# A nanobody against a helix-turn-helix domain protein

The binder covered a patch of short strands, with their adjoining loops, on a helix-turn-helix domain protein from Planctomycetia. This surface offered nonpolar side chains to lie against, charged groups to pair with, and exposed backbone for hydrogen bonding. Every structure and outcome below was computed, and none was tested by experiment.

Target sequence: MEPSPTSLQLLTVPEVGERLKISTSAVYRLVESGRLSCHRIGNGRGVIRVSECDLREYLESCRQSRSTREPQAMVTRKPLRHLSA

Starting nanobody (VHH): QVQLVETGGGLVQAGGSLRLSCAASGRMSDFVAVAWFRQAPGTEREFVALILLDGDAFYADSVKGRFVISRDNDKNMAYLQMNSLKSEDTAIYYCGALRRSRSGWLDSEKKYDYWGQGTQVTVSS

Co-folded model of the target and the binder:
Amino acid sequence: MEPSPTSLQLLTVPEVGERLKISTSAVYRLVESGRLSCHRIGNGRGVIRVSECDLREYLESCRQSRSTREPQAMVTRKPLRHLSA
Amino acid sequence: QVQLVETGGGLVQAGGSLRLSCAASGRMSDFVAVAWFRQAPGTEREFVALILLDGDAFYADSVKGRFVISRDNDKNMAYLQMNSLKSEDTAIYYCGALRRSRSGWLDSEKKYDYWGQGTQVTVSS
Repeated sequence: MEPSPTSLQLLTVPEVGERLKISTSAVYRLVESGRLSCHRIGNGRGVIRVSECDLREYLESCRQSRSTREPQAMVTRKPLRHLSA
Repeated sequence: QVQLVETGGGLVQAGGSLRLSCAASGRMSDFVAVAWFRQAPGTEREFVALILLDGDAFYADSVKGRFVISRDNDKNMAYLQMNSLKSEDTAIYYCGALRRSRSGWLDSEKKYDYWGQGTQVTVSS
């Protein structure tokens, strides 16, 4: 896959799951823990979209991991705001 | 540099329709997102709608079902079709564009790099 106009497109949670070969629940956990950066839209946690760059950064962080168990969540702050609905 | 110009504003009766246009001087396909915000006197700029490069669109609850955002990348245009207009839709409408894919909230005005000058929409009762 080349860096192209598609690198500007944002992936849905199911699409991220397909790319990483994990469940959508696992994608949500990665987002909530801060391991996977994302764009958000709407109320509460919002609708989540992930860029190709965000995904690449996550995968590179995994190359160094020898973890036999899931990494600890490193969430210290939530993405906090959306406009009132 | 990118310039955005809104057109299509005006005076319309409640229940009527209006279509706003946003013309970009650069390539529309270079924008991760294009959005419409609006501002009434004495208020902060409010999210109205956004559209992603793949065509997915998102709306504020107050306009959902009445407004339709679209983009035409070949013509470097984005549009906001406003139907069933109400007096509370009266505002200056601004087109914003996001070129860089930065994490954060896409319905926040602070997310957008480029803005037009705005076009006035006035809905009379």

Numbering runs sequentially along each chain, without an antibody scheme. At the start, the binder's CDR2 loop lay over the target's Leu8, Leu10, Ile41, Val47 and Arg49, while CDR3 followed the target from Ser37 to Gly46. Each round edited the binder and compared the result with the baseline, the best design up to then.

## The strand edge and its flanks

Round 1 combined D54A and S103D. The binder's Asp54 had only grazed the target's Gln9 and Leu10, while Ser103 rested on the target's Ser37 and Cys38. The variant was predicted to bind far less strongly and was dropped. No reliable bound arrangement emerged. A carboxylate at 103 may have been repelled by the target's own Asp54 nearby, although the edits were not separated.

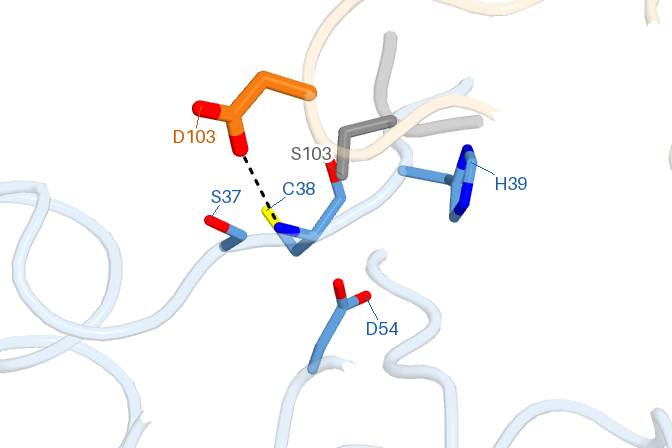
S103D beside the target's Ser37, Cys38, His39 and Asp54, with the old side chain gray, the new one orange and target residues blue. Dashes in these pictures mark polar contacts in a single prediction; the text goes by what most predictions agree on, which may be fewer bonds.

Round 2 made S29R in CDR1, where serine had brushed the target's Leu8. Calculations indicated that the edit was roughly neutral toward complex formation, so the baseline stayed. Arginine made the same faint contact, apparently finding no partner for its charge.

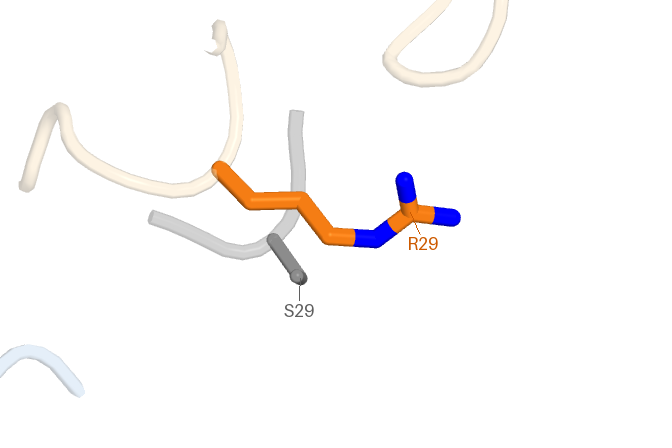
S29R, with no target residue close enough to be drawn.

Round 3 paired L53I with G104A. Leu53 had lain against the target's Leu8 and Gln9, and Gly104 had formed backbone hydrogen bonds with the target's Cys38 and Arg40. The predicted interface was worse than the baseline's, and neither edit was kept. The variant could not be placed with confidence. Even a methyl group may crowd such closely paired backbones, though isoleucine could have contributed.

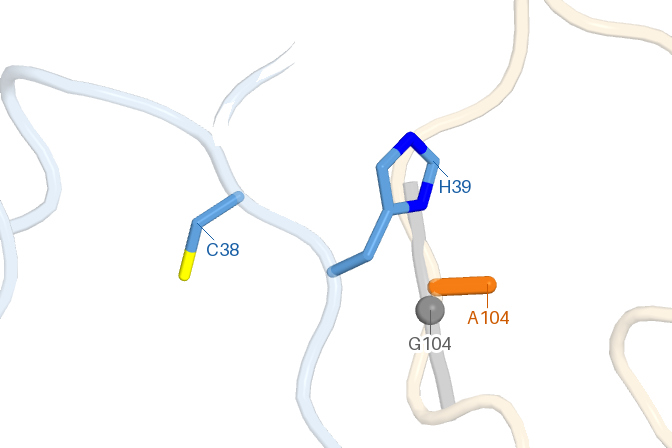
G104A beside the target's Cys38 and His39.

Round 4 introduced F58Y and R99K. Phe58 had covered the target's Ile41 and Val47, while Arg99 hardly reached the target's Leu8. The modelled grip stayed about the same, as did the baseline. Tyrosine preserved the packing and hydrogen-bonded to the target's Arg49, which also gained a salt bridge from the binder's Asp54. Lys99 remained peripheral, and the binder's Leu53 left the target's Gln9. Exposed polar contacts often add little because water competes for them.

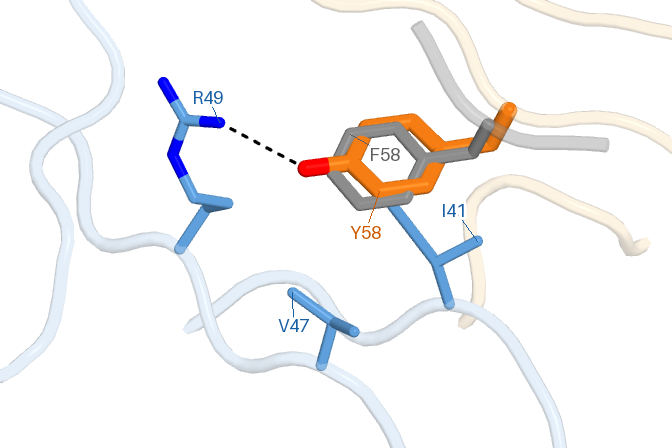
F58Y with the target's Ile41, Val47 and Arg49.

Round 5 joined G104D and W105N. Next to the backbone-paired glycine, Trp105 had spread across the target's Arg40, Ile41, Gly42 and Gly46. This variant was expected to bind far less strongly and was discarded. The model found no convincing placement. Crowding at 104, loss of the broad ring at 105, or both could have been responsible.

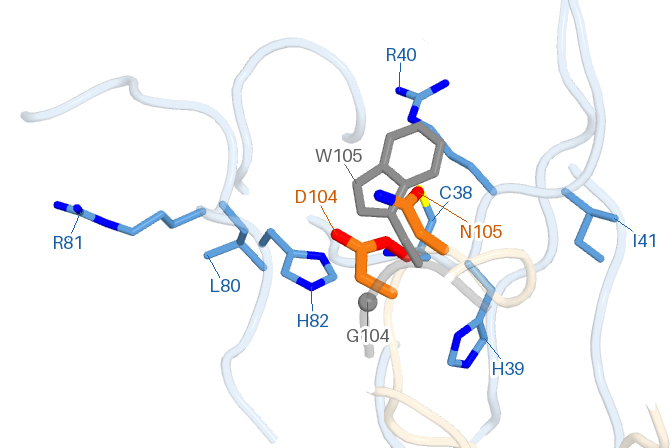
G104D and W105N, with target residues including Cys38, His39, Arg40 and Ile41.

## The face of the strands and Leu8

Round 6 changed CDR2 with L52W and L53V. Leu52 had touched the target's Leu10 and Arg49, and Leu53 the target's Leu8 and Gln9. Calculations indicated that the pair favored complex formation, and it became the baseline.

Trp52 kept leucine's partners and added the target's His39 and Val47, while Val53 settled on the target's Leu10. The binder's Val32, Phe47 and Phe58 gained contacts with the target's His39, Ile41 and Gly42, respectively, although CDR3 lost some around Ile41 and Gly42. The larger indole plausibly covered this face more fully, but neither edit was tried alone.

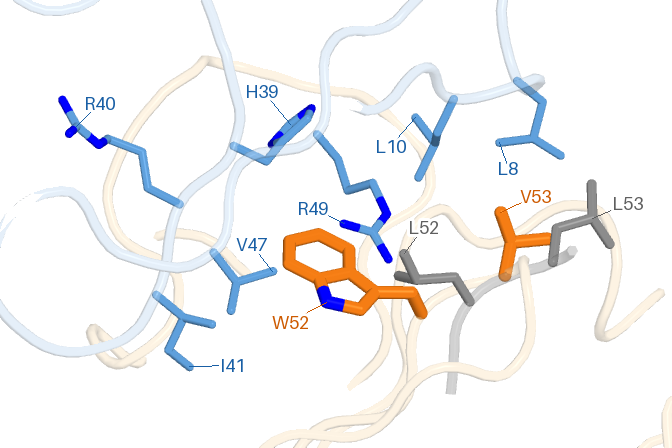
L52W and L53V among the target's Leu8, Leu10, His39, Ile41, Val47 and Arg49.

Round 7 made D30I, replacing an aspartate that skimmed the target's Leu8. The predicted interface was about equal to the baseline's, and the edit was set aside. Isoleucine came no closer, so its nonpolar surface presumably had little to bury against.

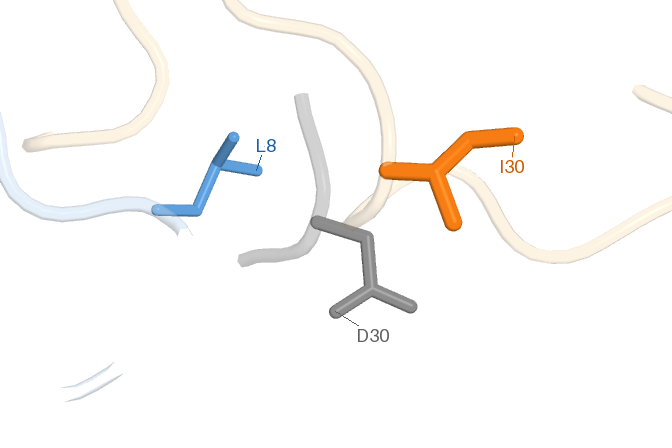
D30I near the target's Leu8.

## CDR3 along the target's Ser37 to Gly46

Round 8 made S103R. In this baseline, Ser103 only lightly touched the target's Ser37 and Cys38. The modelled grip tightened, and the edit was carried forward. Arginine lay along the target's Ser37, Cys38 and His39 and formed salt bridges with Asp54 and Glu57 on a target helix, though the binder's Leu50 lost contact with the target's Ile41. A long, positive side chain seemed to suit this acidic spot, which would also explain trouble with aspartate in round 1.

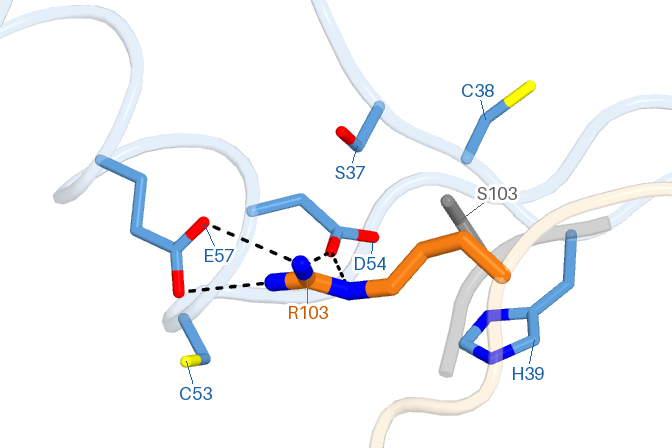
S103R with the target's Ser37, Cys38, His39, Asp54 and Glu57.

Round 9 combined R100T and D107N. Arg100 had scarcely met the target's His39, and Asp107 rested on the target's Ile41. The variant was predicted to bind more strongly, and both edits entered the baseline. Thr100 packed against the target's Leu8 and made a backbone hydrogen bond to the target's His39. Asn107 kept its packing and bonded to the backbone of the target's Gly42, while the binder's Leu50 regained Ile41. Compact threonine may have fitted better than arginine, but this round could not divide the credit.

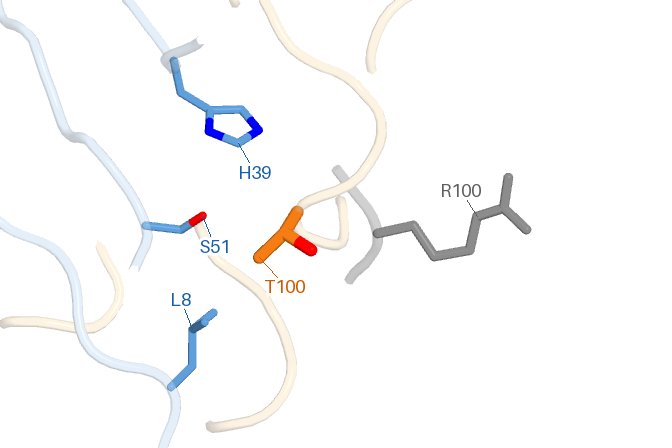
R100T with the target's Leu8, His39 and Ser51.

Round 10 paired F31A with W105Q. Phe31 had been at the fringe of the target's Leu8, whereas Trp105 covered the target's Arg40, Ile41, Gly42 and Gly46. Calculations indicated that the pair strongly disfavored complex formation, and it was rejected. Ala31 remained marginal. Gln105 packed only on Arg40 and bonded to the Gly42 backbone, while the binder's Asn107 lost its own bond there. One hydrogen bond was probably a poor exchange for a broad ring, although Phe31 might also have supported the binder's fold.

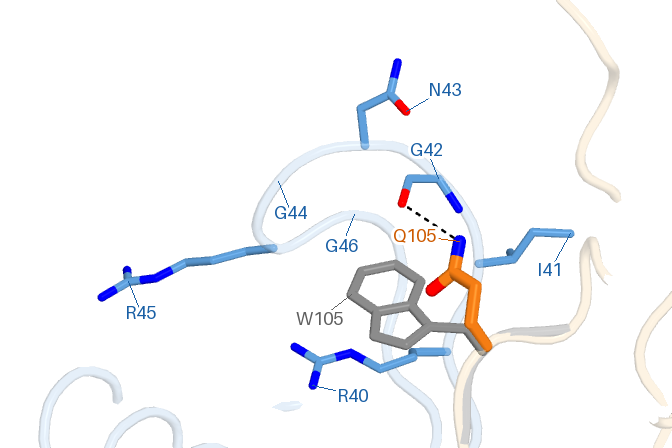
W105Q beside the target's stretch from Arg40 to Gly46.

Round 11 introduced D30S and R99S, at residues that glanced off the target's Leu8 and His39, respectively. The predicted interface matched the baseline's fairly closely, and neither edit was retained. Both serines stayed on the margin, while the binder's Thr100 picked up the target's Ser51. The two charges appeared dispensable.

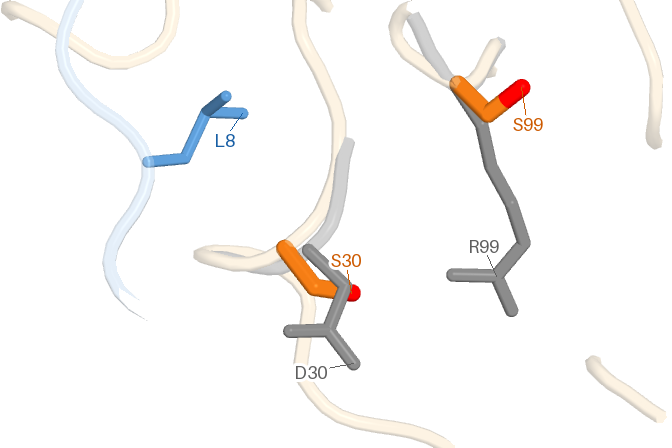
D30S and R99S, with the target's Leu8.

Round 12 joined S29W and L106H. Ser29 had brushed the target's Leu8, and Leu106 had packed on the target's His39 while pairing backbones with Arg40. The modelled grip loosened greatly, so the baseline stood. Trp29 reached the target's Ser4. His106 kept leucine's contacts and added a hydrogen bond to His39, but the binder's Trp52 lost the target's Val47. These changes hardly explained so large a drop, though a polar ring may have fitted poorly at 106.

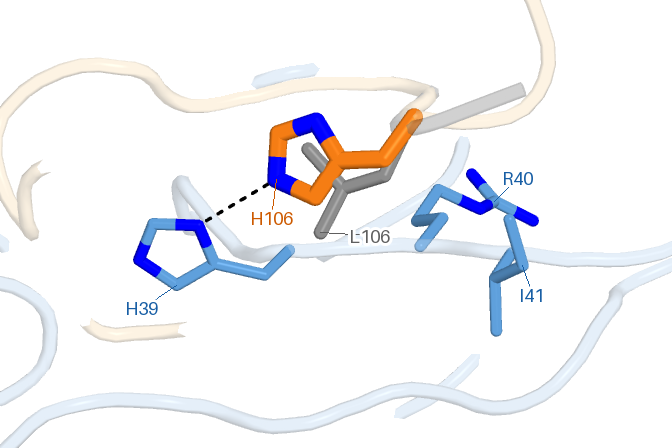
L106H with the target's His39, Arg40 and Ile41.

## CDR2 beside the target's Ile41 and Arg49

Round 13 made L50Y, where leucine had sat against the target's Ile41. The variant was computed to bind far less strongly and was not kept. It yielded no dependable complex. With only one edit involved, the likely lesson was that this site lacked room for a longer, rigid ring.

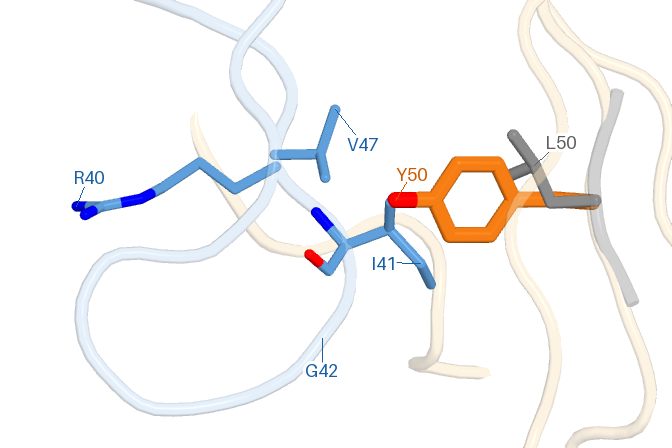
L50Y, laid onto the earlier design's pose, with the target's Arg40, Ile41, Gly42 and Val47.

Round 14 made D56E, lengthening a residue that formed a salt bridge with the target's Arg49. Calculations indicated little effect on complex formation, and aspartate stayed. Glutamate made only fleeting contact with Arg49, suggesting that this particular bridge contributed little.

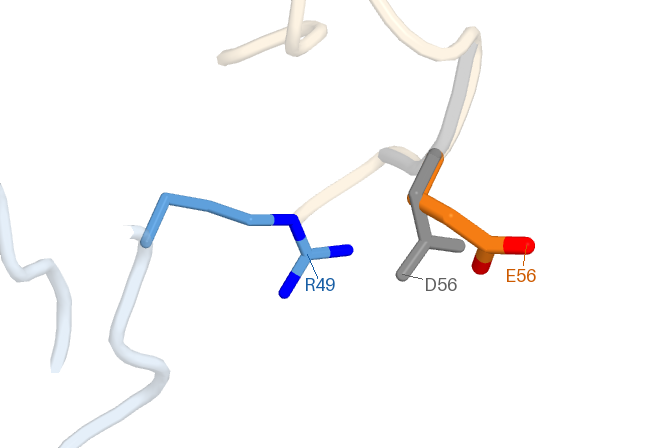
D56E near the target's Arg49.

## CDR3 around the target's His39 and Gly42

Round 15 combined T100S and W105F. Thr100 had engaged the target's Leu8 and His39, and Trp105 the target's Arg40, Ile41, Gly42 and Gly46. The predicted interface was far worse than the baseline's, and both edits were dropped. Ser100 lost the packing and the hydrogen bond. Phe105 still covered Arg40 through Gly42 but exchanged Gly46 for Arg45, and the binder's Arg103 lost both salt bridges. Trimming these side chains may have shifted the whole loop, with either edit to blame.

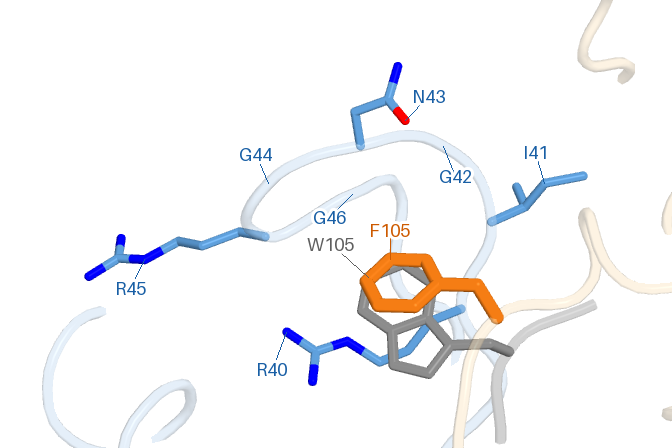
W105F beside the target's stretch from Arg40 to Gly46.

Round 16 made the reversion N107D. Asn107 had packed on the target's Ile41 and bonded to the backbone of Gly42. The modelled grip was essentially unchanged, and asparagine remained. Aspartate kept the packing without the bond, amid contact changes elsewhere that included the binder's Ser29 pairing backbones with the target's Leu8. This suggested that R100T had supplied most of the gain in round 9.

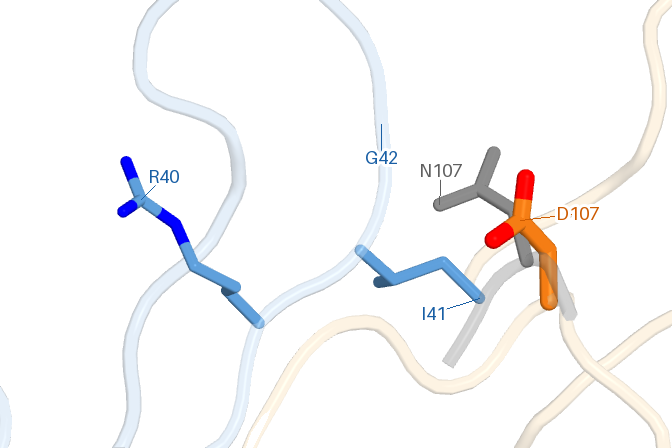
N107D with the target's Arg40, Ile41 and Gly42.

Round 17 paired R27K with L106A. Arg27 had no lasting contact with the target, while Leu106 engaged the target's His39 and the backbone of Arg40. The variant was predicted to bind far less strongly and was discarded. Lys27 stayed clear. Ala106 kept the backbone bond but packed on the target's Ile41 instead of His39, and the binder's Thr100 and Arg102 both lost their hydrogen bonds to His39. Considered with round 12, leucine's nonpolar bulk seemed to brace this part of the interface.

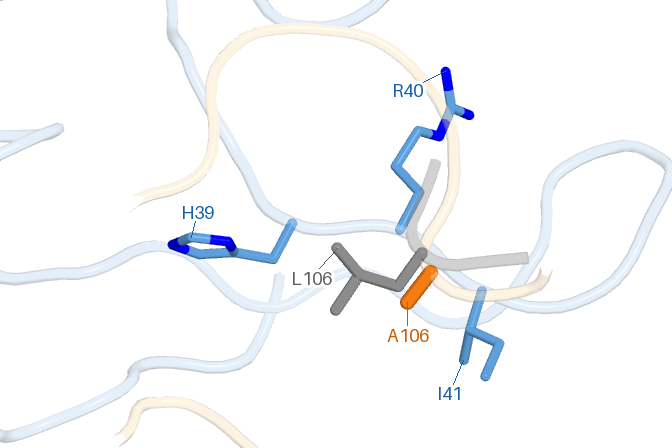
L106A with the target's His39, Arg40 and Ile41.

Round 18 introduced R103N and N107S. Arg103 had lain on the target's Ser37 and Cys38 and bridged to its Asp54 and Glu57, while Asn107 engaged its Ile41 and Gly42. Calculations indicated that the pair strongly disfavored complex formation, so the baseline held. Asn103 touched Ser37 and bonded to the Cys38 backbone but could form no salt bridges, and Ser107 only grazed Ile41. Given rounds 8 and 16, losing arginine was the likelier cause.

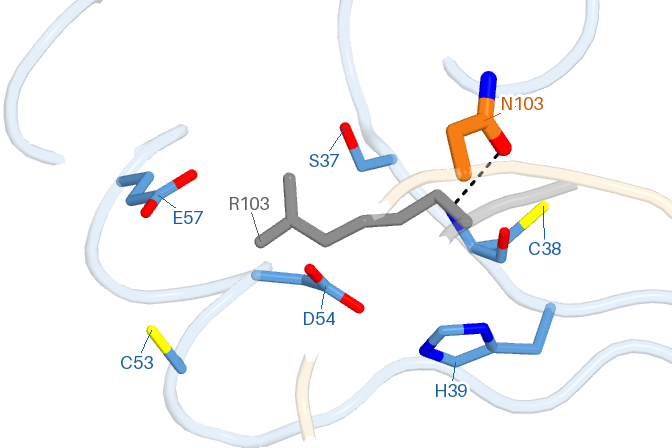
R103N with the target's Ser37, Cys38, His39, Asp54 and Glu57.

Round 19 made G104T, at the glycine paired with the backbones of the target's Cys38 and Arg40. The predicted interface was far worse than the baseline's, and glycine was retained. Threonine bonded to the Arg40 backbone but lost Cys38, and the loop's hydrogen bonds were rearranged: the binder's Thr100 and Arg102 released the target's His39, and Arg103 took it up. As with alanine and aspartate, a side chain here probably obstructed the close approach that glycine allowed.

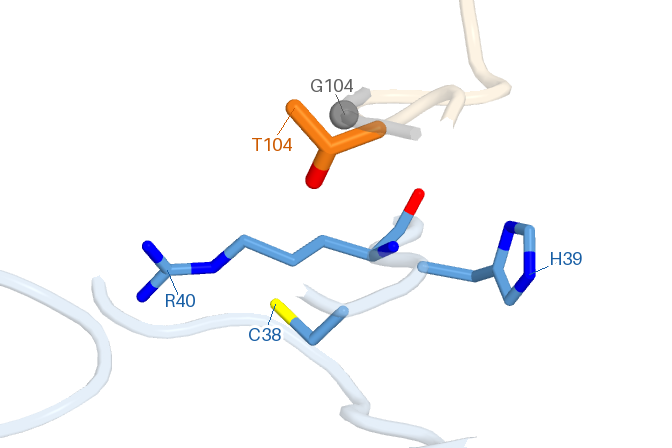
G104T with the target's Cys38, His39 and Arg40.

## What the target wanted from a binder

The best design came from round 9 and carried L52W, L53V, R100T, S103R and D107N. Its interface was modelled with confidence and was predicted to be far better than the starting one.

Final sequence: QVQLVETGGGLVQAGGSLRLSCAASGRMSDFVAVAWFRQAPGTEREFVALIWVDGDAFYADSVKGRFVISRDNDKNMAYLQMNSLKSEDTAIYYCGALRTSRRGWLNSEKKYDYWGQGTQVTVSS

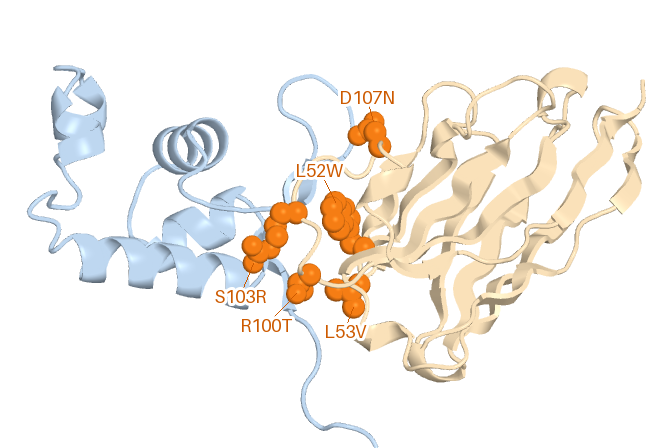
The whole final complex, with the target pale blue, the binder pale orange and side chains that differ from the start as orange spheres.

The predictions favored a CDR3 that paired closely with the target's backbone at Cys38 and Arg40. That meant glycine at binder position 104, a long, positive arginine at 103 for the target's Asp54 and Glu57, and a compact threonine at 100 beside the target's Leu8 and His39. They also favored a broad tryptophan at 105 and a nonpolar leucine at 106, although replacements at those two sites always came with another edit.

In CDR2, the predictions favored Trp52 together with Val53 over the face around the target's Leu10, and a modest leucine at 50 against the target's Ile41. Binder positions 30, 56, 58, 99 and 107 accepted some changes without predicted benefit. The changes to avoid were a side chain at 104, a bulky ring at 50, a short neutral or acidic residue at 103, and smaller or more polar residues at 105 and 106.